# Tuning a nanobody against a Methylobacterium DUF2135 protein

The nanobody covered a stretch of β-strands and adjoining loops on its target, a DUF2135 domain-containing protein from Methylobacterium. That surface offered hydrophobic side chains, backbone available for hydrogen bonding and a nearby lysine.

Target sequence: MRTLAAVCLIALLCAGPATAEDFWSGSKSSLKAAAAAGTQALGEYEAAERAASEAWERLPFAARRAMFVSRKAALYGDYERRPSNVFAPGEPLMSYVEPVGFGYRKAGDTYTFEGTIDFAIKKRSGEVLGEQKAFQSYSLSTHARAREFFLNLTLSLSGAPPGDYVLVFTLNDTVRRASAEVEQPFTIQGEAAQTP

Starting nanobody: EVQLVESGGGLVQAGGSLRLSCAASGFTISGAVMGWYRQAPGKQRVVVASINRFFPPEYSNSVKGRFTISRDNAKNTVYLQMNSLKPEDTAVYYCAKRNLLDVDTSGKDYIYWGQGTQVTVSS

A model of the two together, with the target as the first chain:
Amino acid sequence: MRTLAAVCLIALLCAGPATAEDFWSGSKSSLKAAAAAGTQALGEYEAAERAASEAWERLPFAARRAMFVSRKAALYGDYERRPSNVFAPGEPLMSYVEPVGFGYRKAGDTYTFEGTIDFAIKKRSGEVLGEQKAFQSYSLSTHARAREFFLNLTLSLSGAPPGDYVLVFTLNDTVRRASAEVEQPFTIQGEAAQTP
Amino acid sequence: EVQLVESGGGLVQAGGSLRLSCAASGFTISGAVMGWYRQAPGKQRVVVASINRFFPPEYSNSVKGRFTISRDNAKNTVYLQMNSLKPEDTAVYYCAKRNLLDVDTSGKDYIYWGQGTQVTVSS
Repeated sequence: MRTLAAVCLIALLCAGPATAEDFWSGSKSSLKAAAAAGTQALGEYEAAERAASEAWERLPFAARRAMFVSRKAALYGDYERRPSNVFAPGEPLMSYVEPVGFGYRKAGDTYTFEGTIDFAIKKRSGEVLGEQKAFQSYSLSTHARAREFFLNLTLSLSGAPPGDYVLVFTLNDTVRRASAEVEQPFTIQGEAAQTP
Repeated sequence: EVQLVESGGGLVQAGGSLRLSCAASGFTISGAVMGWYRQAPGKQRVVVASINRFFPPEYSNSVKGRFTISRDNAKNTVYLQMNSLKPEDTAVYYCAKRNLLDVDTSGKDYIYWGQGTQVTVSS
């Protein structure tokens, strides 16, 4: 019995008599502790998520990331930063923008955030070449206060002479009635500049 | 509702001229990038000319110097003056609208098309 009990303890991978009960007792205790730890961790995560939501409500509406990209992003965070802000004539200007601190309108069990976008094109000297207010809008409704939001912005503007410009976006949160401005300097390179 | 209605197509002799018109409704053309595209039988639709309110019009190399895009904001209408027409210009011509700045979360382009108008250039 003692020899078999010792072998059963050593053979925890198999099965055994009295040491098997100690093993199962310890395993049950460990499973309970693991389940309790998992419940505790989920509770802590949910509390942190609530704290993050409260902090979000105190954020100013802003663009956390704004950059020229080499391709449109398919998902939040799926951006490929363009290596330069120098564009060929007629090349579309693609930007990736992450608005943060936007507000929500609650209706039943859904949350809606929405806004409009203005843009302006300036020379780097400061001369405004043109602008357009509220030319585009977005509105998203989900069952959560979604915070992972991004925009692809594509400027389709041909005919720009070689030179230095600034693309200015204004993001307008229509829920909070707040705005955020983003300035993105760029250069249009002439074909003559490429001639040997 | 965005609508684009092309007119002015037809049959013309090589070396002749045509003027295409695109009457727009449901938006103001001054706030858009307006363009003419063409599609020859069995080929893809390609840009011919584009116009916006910020910069001079642009043309494909095949039509540069022969075609002129213009607009009349009061009539909300875009034109394509086609001179020195060649048999190679035979196609369905489409008016198109896109925003100066597109905003999306899907990565897709959005272009609004007219119904097209046939241009046939005989030799």

Numbering runs sequentially along each chain, without an antibody scheme. The binder's CDR3 paired with the backbone of target N152, T154 and S156, while CDR2 lay against target F119, I121, L129 and the loop from L157 to P161. All structures and binding effects here were computed rather than measured, and could be mistaken.

## 1. L101Y and G107Q

In CDR3, L101 sat among target F119, F135, L153, T154 and F169, while G107 grazed target K72 and N152. With tyrosine and glutamine in their places, computed binding fell sharply. No reliable complex emerged. Tyrosine may have crowded the hydrophobic site, but either swap could have been responsible.

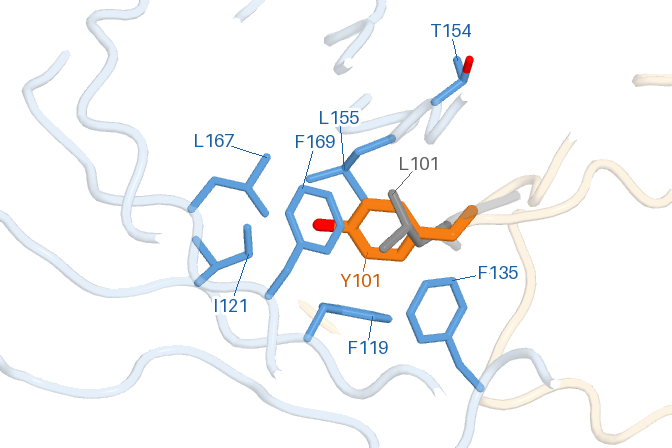
L101Y near target F119, F135 and F169, with the old side chain gray, the new one orange and target residues blue. The close-ups each come from a single predicted structure, whose polar contacts are dashed; some don't hold up in repeat predictions, and the text doesn't count them.

## 2. T105I and G107L

This variant put greasier side chains at binder T105, which rested on target F150, and at the lightly engaged G107. The predicted effect was strongly negative, and the binder's placement was uncertain. Both replacements of G107 had accompanied losses, so the loop may need glycine's flexibility, though neither was tested alone.

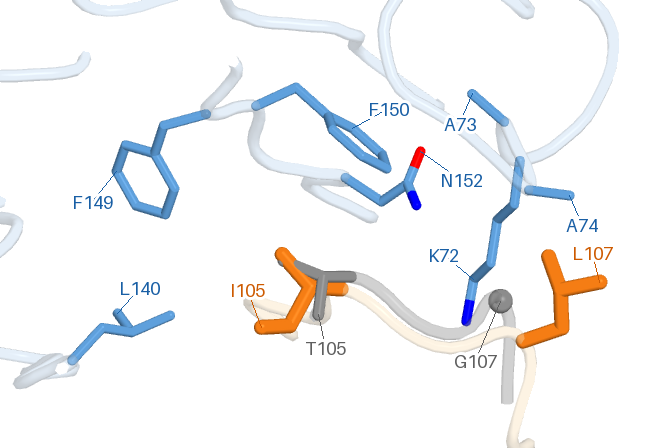
T105I and G107L with target K72, F149, F150 and N152.

## 3. R98N and K108E

In CDR3, R98 lay against target S156, and the backbone of K108 hydrogen-bonded to target K72. Swapping both was predicted to weaken binding. There was no dependable structure to inspect, so the lost arginine contact and the shift in loop charge remained only possible explanations.

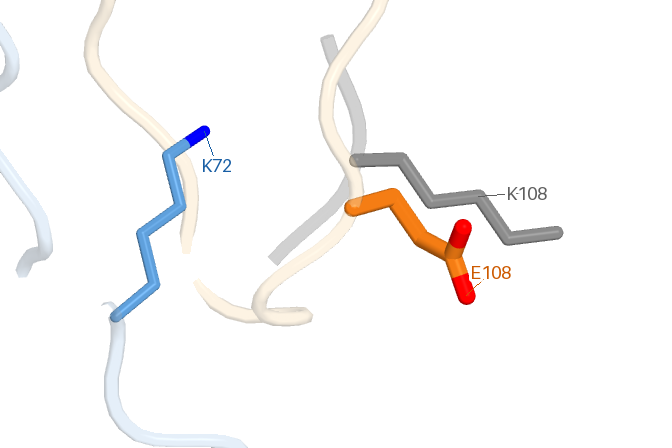
K108E beside target K72.

## 4. F55L

The ring of CDR2's F55 spanned target L129, L157, G159, A160 and P161. Leucine sent computed binding far down and left the pose unresolved. Hydrophobicity alone apparently fell short, perhaps because this patch needs a broad, flat side chain.

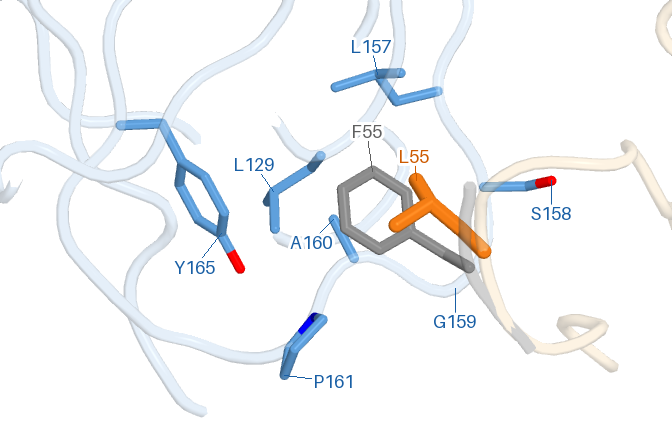
F55L with target L129 and L157 through P161.

## 5. D102I

Binder D102 paired with target T154, backbone to backbone. Isoleucine was predicted to weaken binding greatly, with no trustworthy pose. It has the same backbone groups, which suggested that aspartate's charge or shape also mattered.

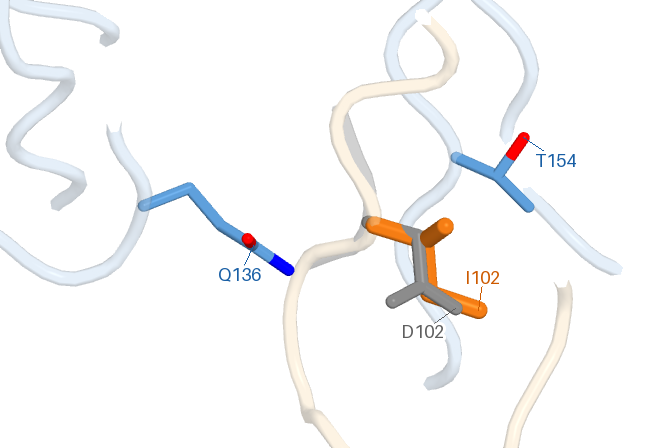
D102I near target Q136 and T154.

## 6. D102R

The same aspartate opposite target T154 became a long, positive arginine. The predicted effect was heavily negative, and the complex could not be modelled with confidence. Repulsion from target K72 was plausible, but loss of the small acidic side chain would account for the isoleucine result too.

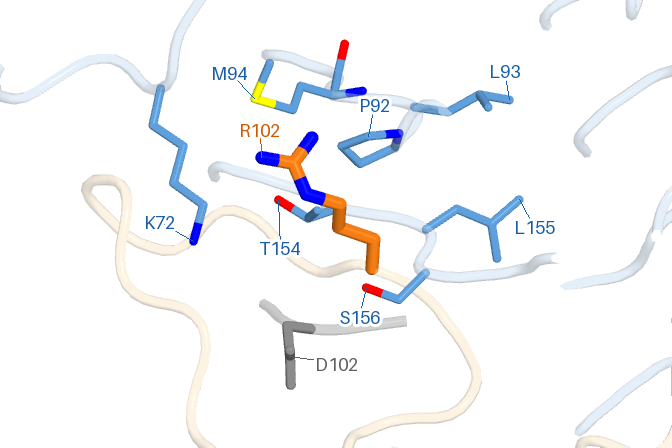
D102R laid onto the earlier design's pose, near target K72, M94 and T154.

## 7. D102Q and D104H

This variant replaced binder D102 along with D104, which formed a salt bridge to target K72 and paired with the backbone of target N152. Computed binding dropped steeply, leaving no clear pose. Removing negative charge near the lysine was a likely cause, although D104H's share could not be separated.

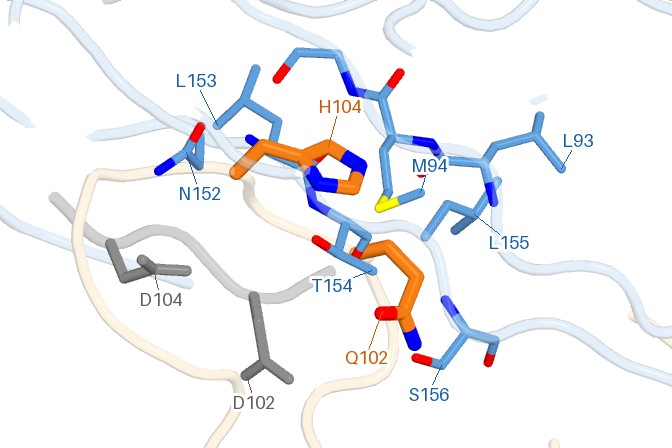
D102Q and D104H laid onto the earlier design's pose, along target N152 through S156.

## 8. N52S and L101T

CDR2's N52 touched target L157 and hydrogen-bonded to the backbone of target S158, while binder L101 occupied the phenylalanine-rich site. The pair was predicted to weaken binding severely, and new contacts could not be assigned. Threonine, like tyrosine, may have matched that site less well than leucine, but N52S clouded the comparison.

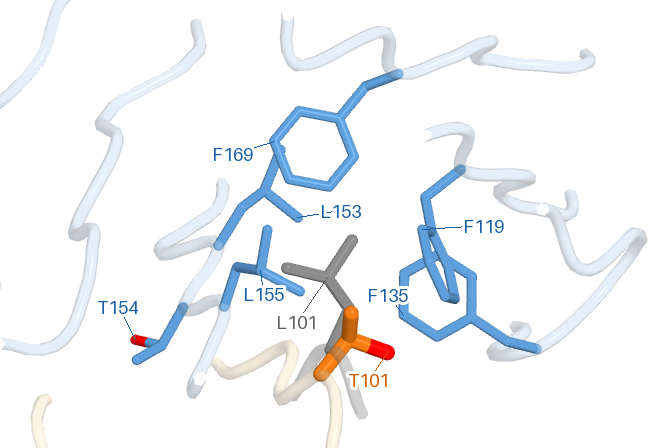
L101T among target F119, F135, L153 and F169.

## 9. V33R

V33 in CDR1 leaned on target S156. With arginine there, computed binding went down a long way. No convincing pose resulted; a long, charged side chain may not have fitted where compact valine did.

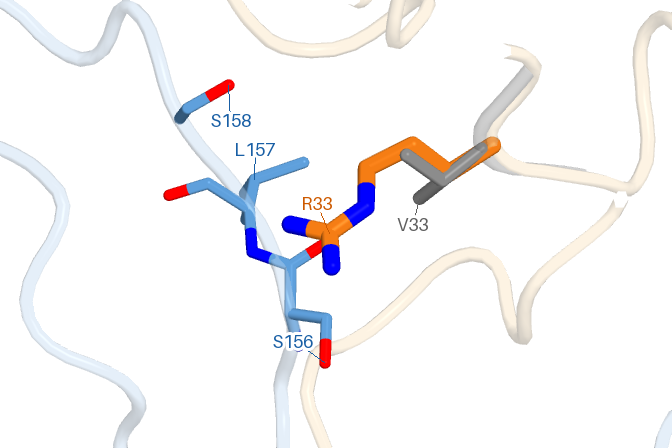
V33R laid onto the earlier design's pose, beside target S156, L157 and S158.

## 10. P56Q

P56 in CDR2 only brushed target S158 and G159. Glutamine had a large negative predicted effect and gave no reliable placement. Such light contacts did not explain the loss, but proline's rigid backbone may have helped position binder F54 and F55.

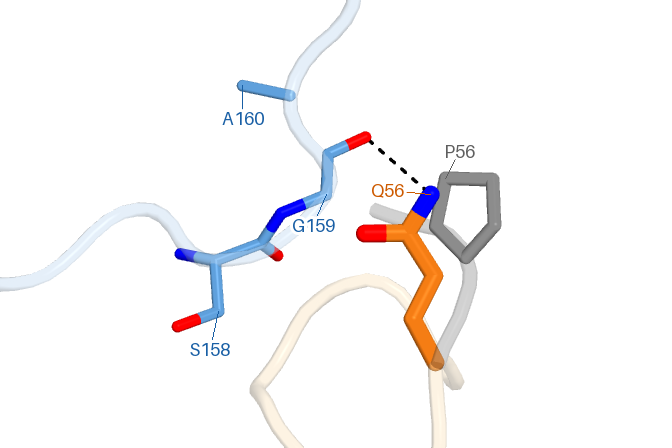
P56Q near target S158, G159 and A160.

## 11. S106T

The working design was still the starting sequence, in which CDR3's S106 made glancing contact with target N152. Threonine was predicted to strengthen binding, and the swap was kept.

T106 only skimmed target A73, A74 and N152, while binder R53 gained contact with target Q132. The added methyl group may have steadied the loop, though the local contacts offered little explanation.

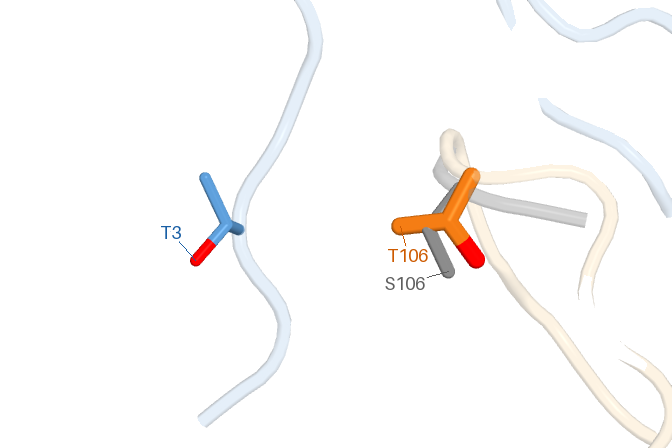
S106T with target T3.

## 12. L100I

In the working design, binder L100 touched target F119 and L157 and paired with the backbone of target S156. Isoleucine left computed binding essentially unchanged, so leucine stayed.

I100 kept the F119 contact and the backbone bond but not the L157 contact. Binder T105 reached target F149, while binder R53 lost target Q132. The two similarly sized side chains seemed to do much the same job.

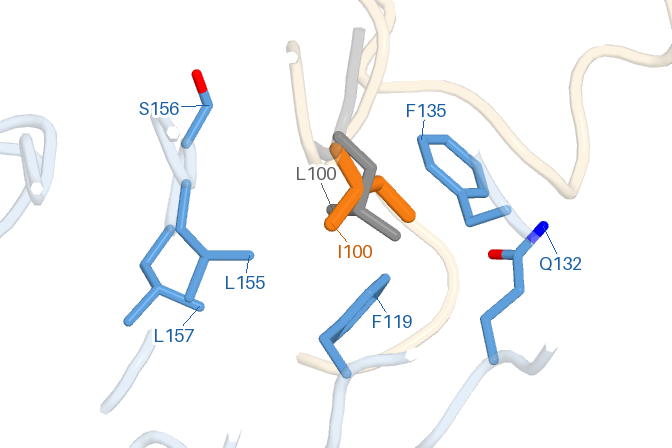
L100I near target F119, F135, S156 and L157.

## 13. L100S and L101Y

Both binder leucines contacted target F119, and L101 also reached neighbors including target F135, L155 and F169. Replacing them made computed binding plunge, with no credible pose. Serine probably gave up hydrophobic contact, and tyrosine may again have fitted poorly, but their effects were not separable.

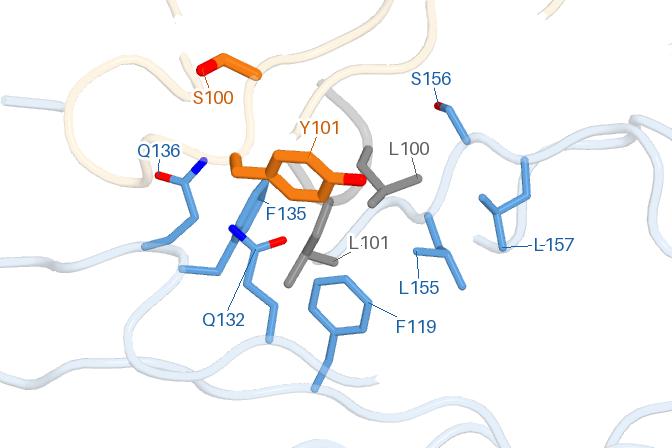
L100S and L101Y laid onto the earlier design's pose, near target F119, F135 and L155.

## 14. E58F

CDR2's E58 lay against target S158 and G159 and hydrogen-bonded to the latter's backbone. The predicted effect of phenylalanine was positive, and it joined S106T in the working design.

F58 gave up the hydrogen bond but met target P89 and G90 while keeping S158. Proline and glycine offer good surfaces for an aromatic ring, which may have outweighed the lost bond. Elsewhere, binder N99 gained contact with target F135, and binder R53 lost its contact with target Q132.

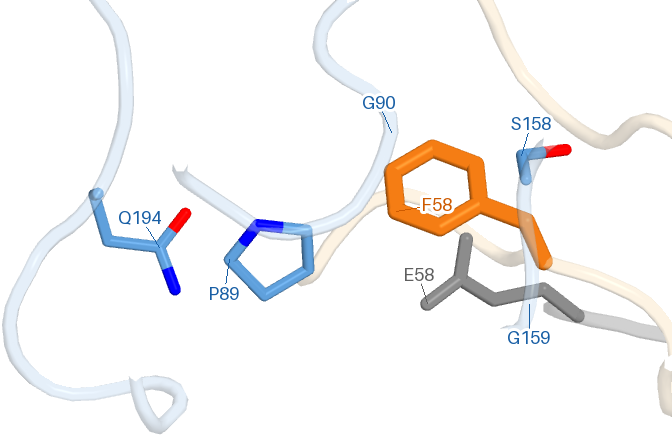
E58F with target P89, G90, S158 and G159.

## 15. N99A and L100I

Binder N99 now rested on target F135, while binder L100 touched target F119 and paired with S156. With alanine and isoleucine, computed binding went up, and both swaps were carried forward.

A99 only grazed target Q136 and S156, while I100 reached both F119 and F135 and kept its backbone bond. CDR2 adjusted too: N52 switched from the backbone of target S158 to that of S156, F55 traded target G159 for I121, and P56 gained a backbone hydrogen bond with G159.

Since L100I alone had been neutral, alanine may have made room for it at F135. However, that test preceded E58F, and N99A was never tried alone.

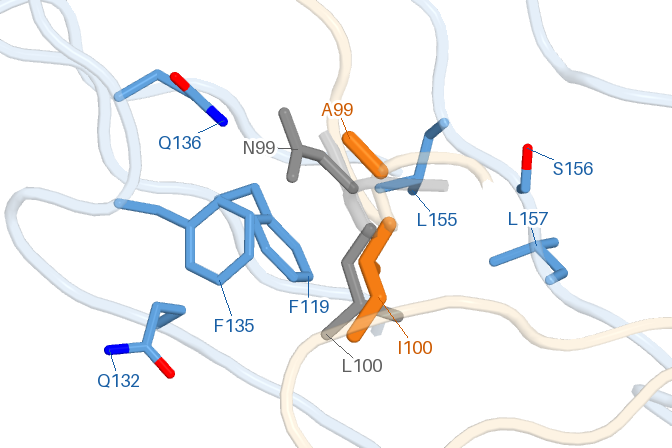
N99A and L100I near target F119, F135, Q136 and S156.

## 16. A99V

Binder A99, in light contact with target Q136 and S156, became valine. This was predicted to weaken binding, so alanine was retained.

V99 made the same faint contacts. Binder N52 returned to the backbone of target S158 and binder F55 regained target G159, while P56 lost its backbone bond and D104 lost its packing against target K72. Extra bulk may have nudged the binder out of the arrangement that alanine allowed.

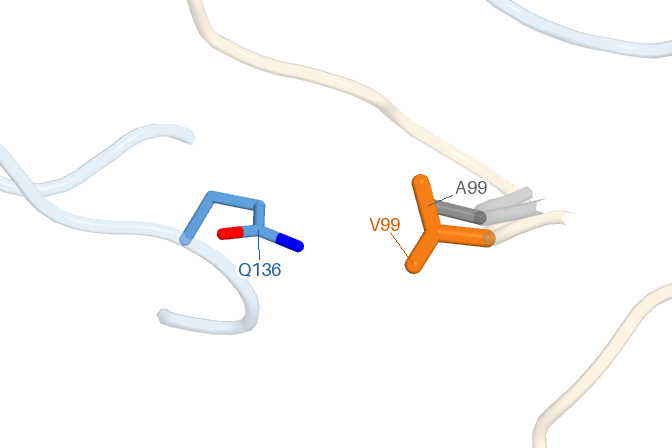
A99V beside target Q136.

## The final design

The best design combined E58F, N99A, L100I and S106T. Its predicted binding was far better than the starting nanobody's, and its interface was modelled with confidence.

Final sequence: EVQLVESGGGLVQAGGSLRLSCAASGFTISGAVMGWYRQAPGKQRVVVASINRFFPPFYSNSVKGRFTISRDNAKNTVYLQMNSLKPEDTAVYYCAKRAILDVDTTGKDYIYWGQGTQVTVSS

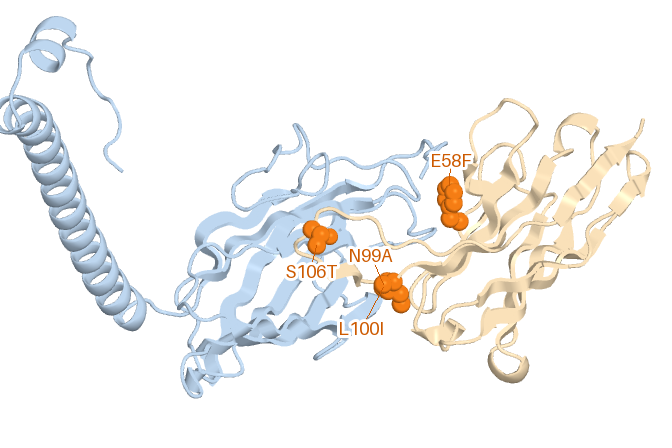
The whole final complex, with the target pale blue, the binder pale orange and side chains that differ from the start as orange spheres.

## What this target wants from a binder

The predictions favored a CDR3 whose backbone at positions 100, 102 and 104 paired with target S156, T154 and N152. Aliphatic side chains at binder 100, 101 and 103 covered the hydrophobic surface around target I117, F119, F135, L153 and F169. Acidic residues suited target K72, which formed salt bridges with binder D102, D104 and D109 in the final model. Threonine was favored at 106, as was a small alanine at 99 alongside I100.

In CDR2, the predictions favored phenylalanine at 55 against target L129 and L157, proline at 56, and phenylalanine at 58 against target P89 and G90. Binder F54 added hydrophobic contact, and S50 and N52 supplied hydrogen bonds.

Single swaps argued against replacing binder D102 or P56, trimming F55 to leucine, enlarging A99 or putting arginine at 33. The predictions also favored leaving L101 and G107 alone, though that evidence came only from paired swaps.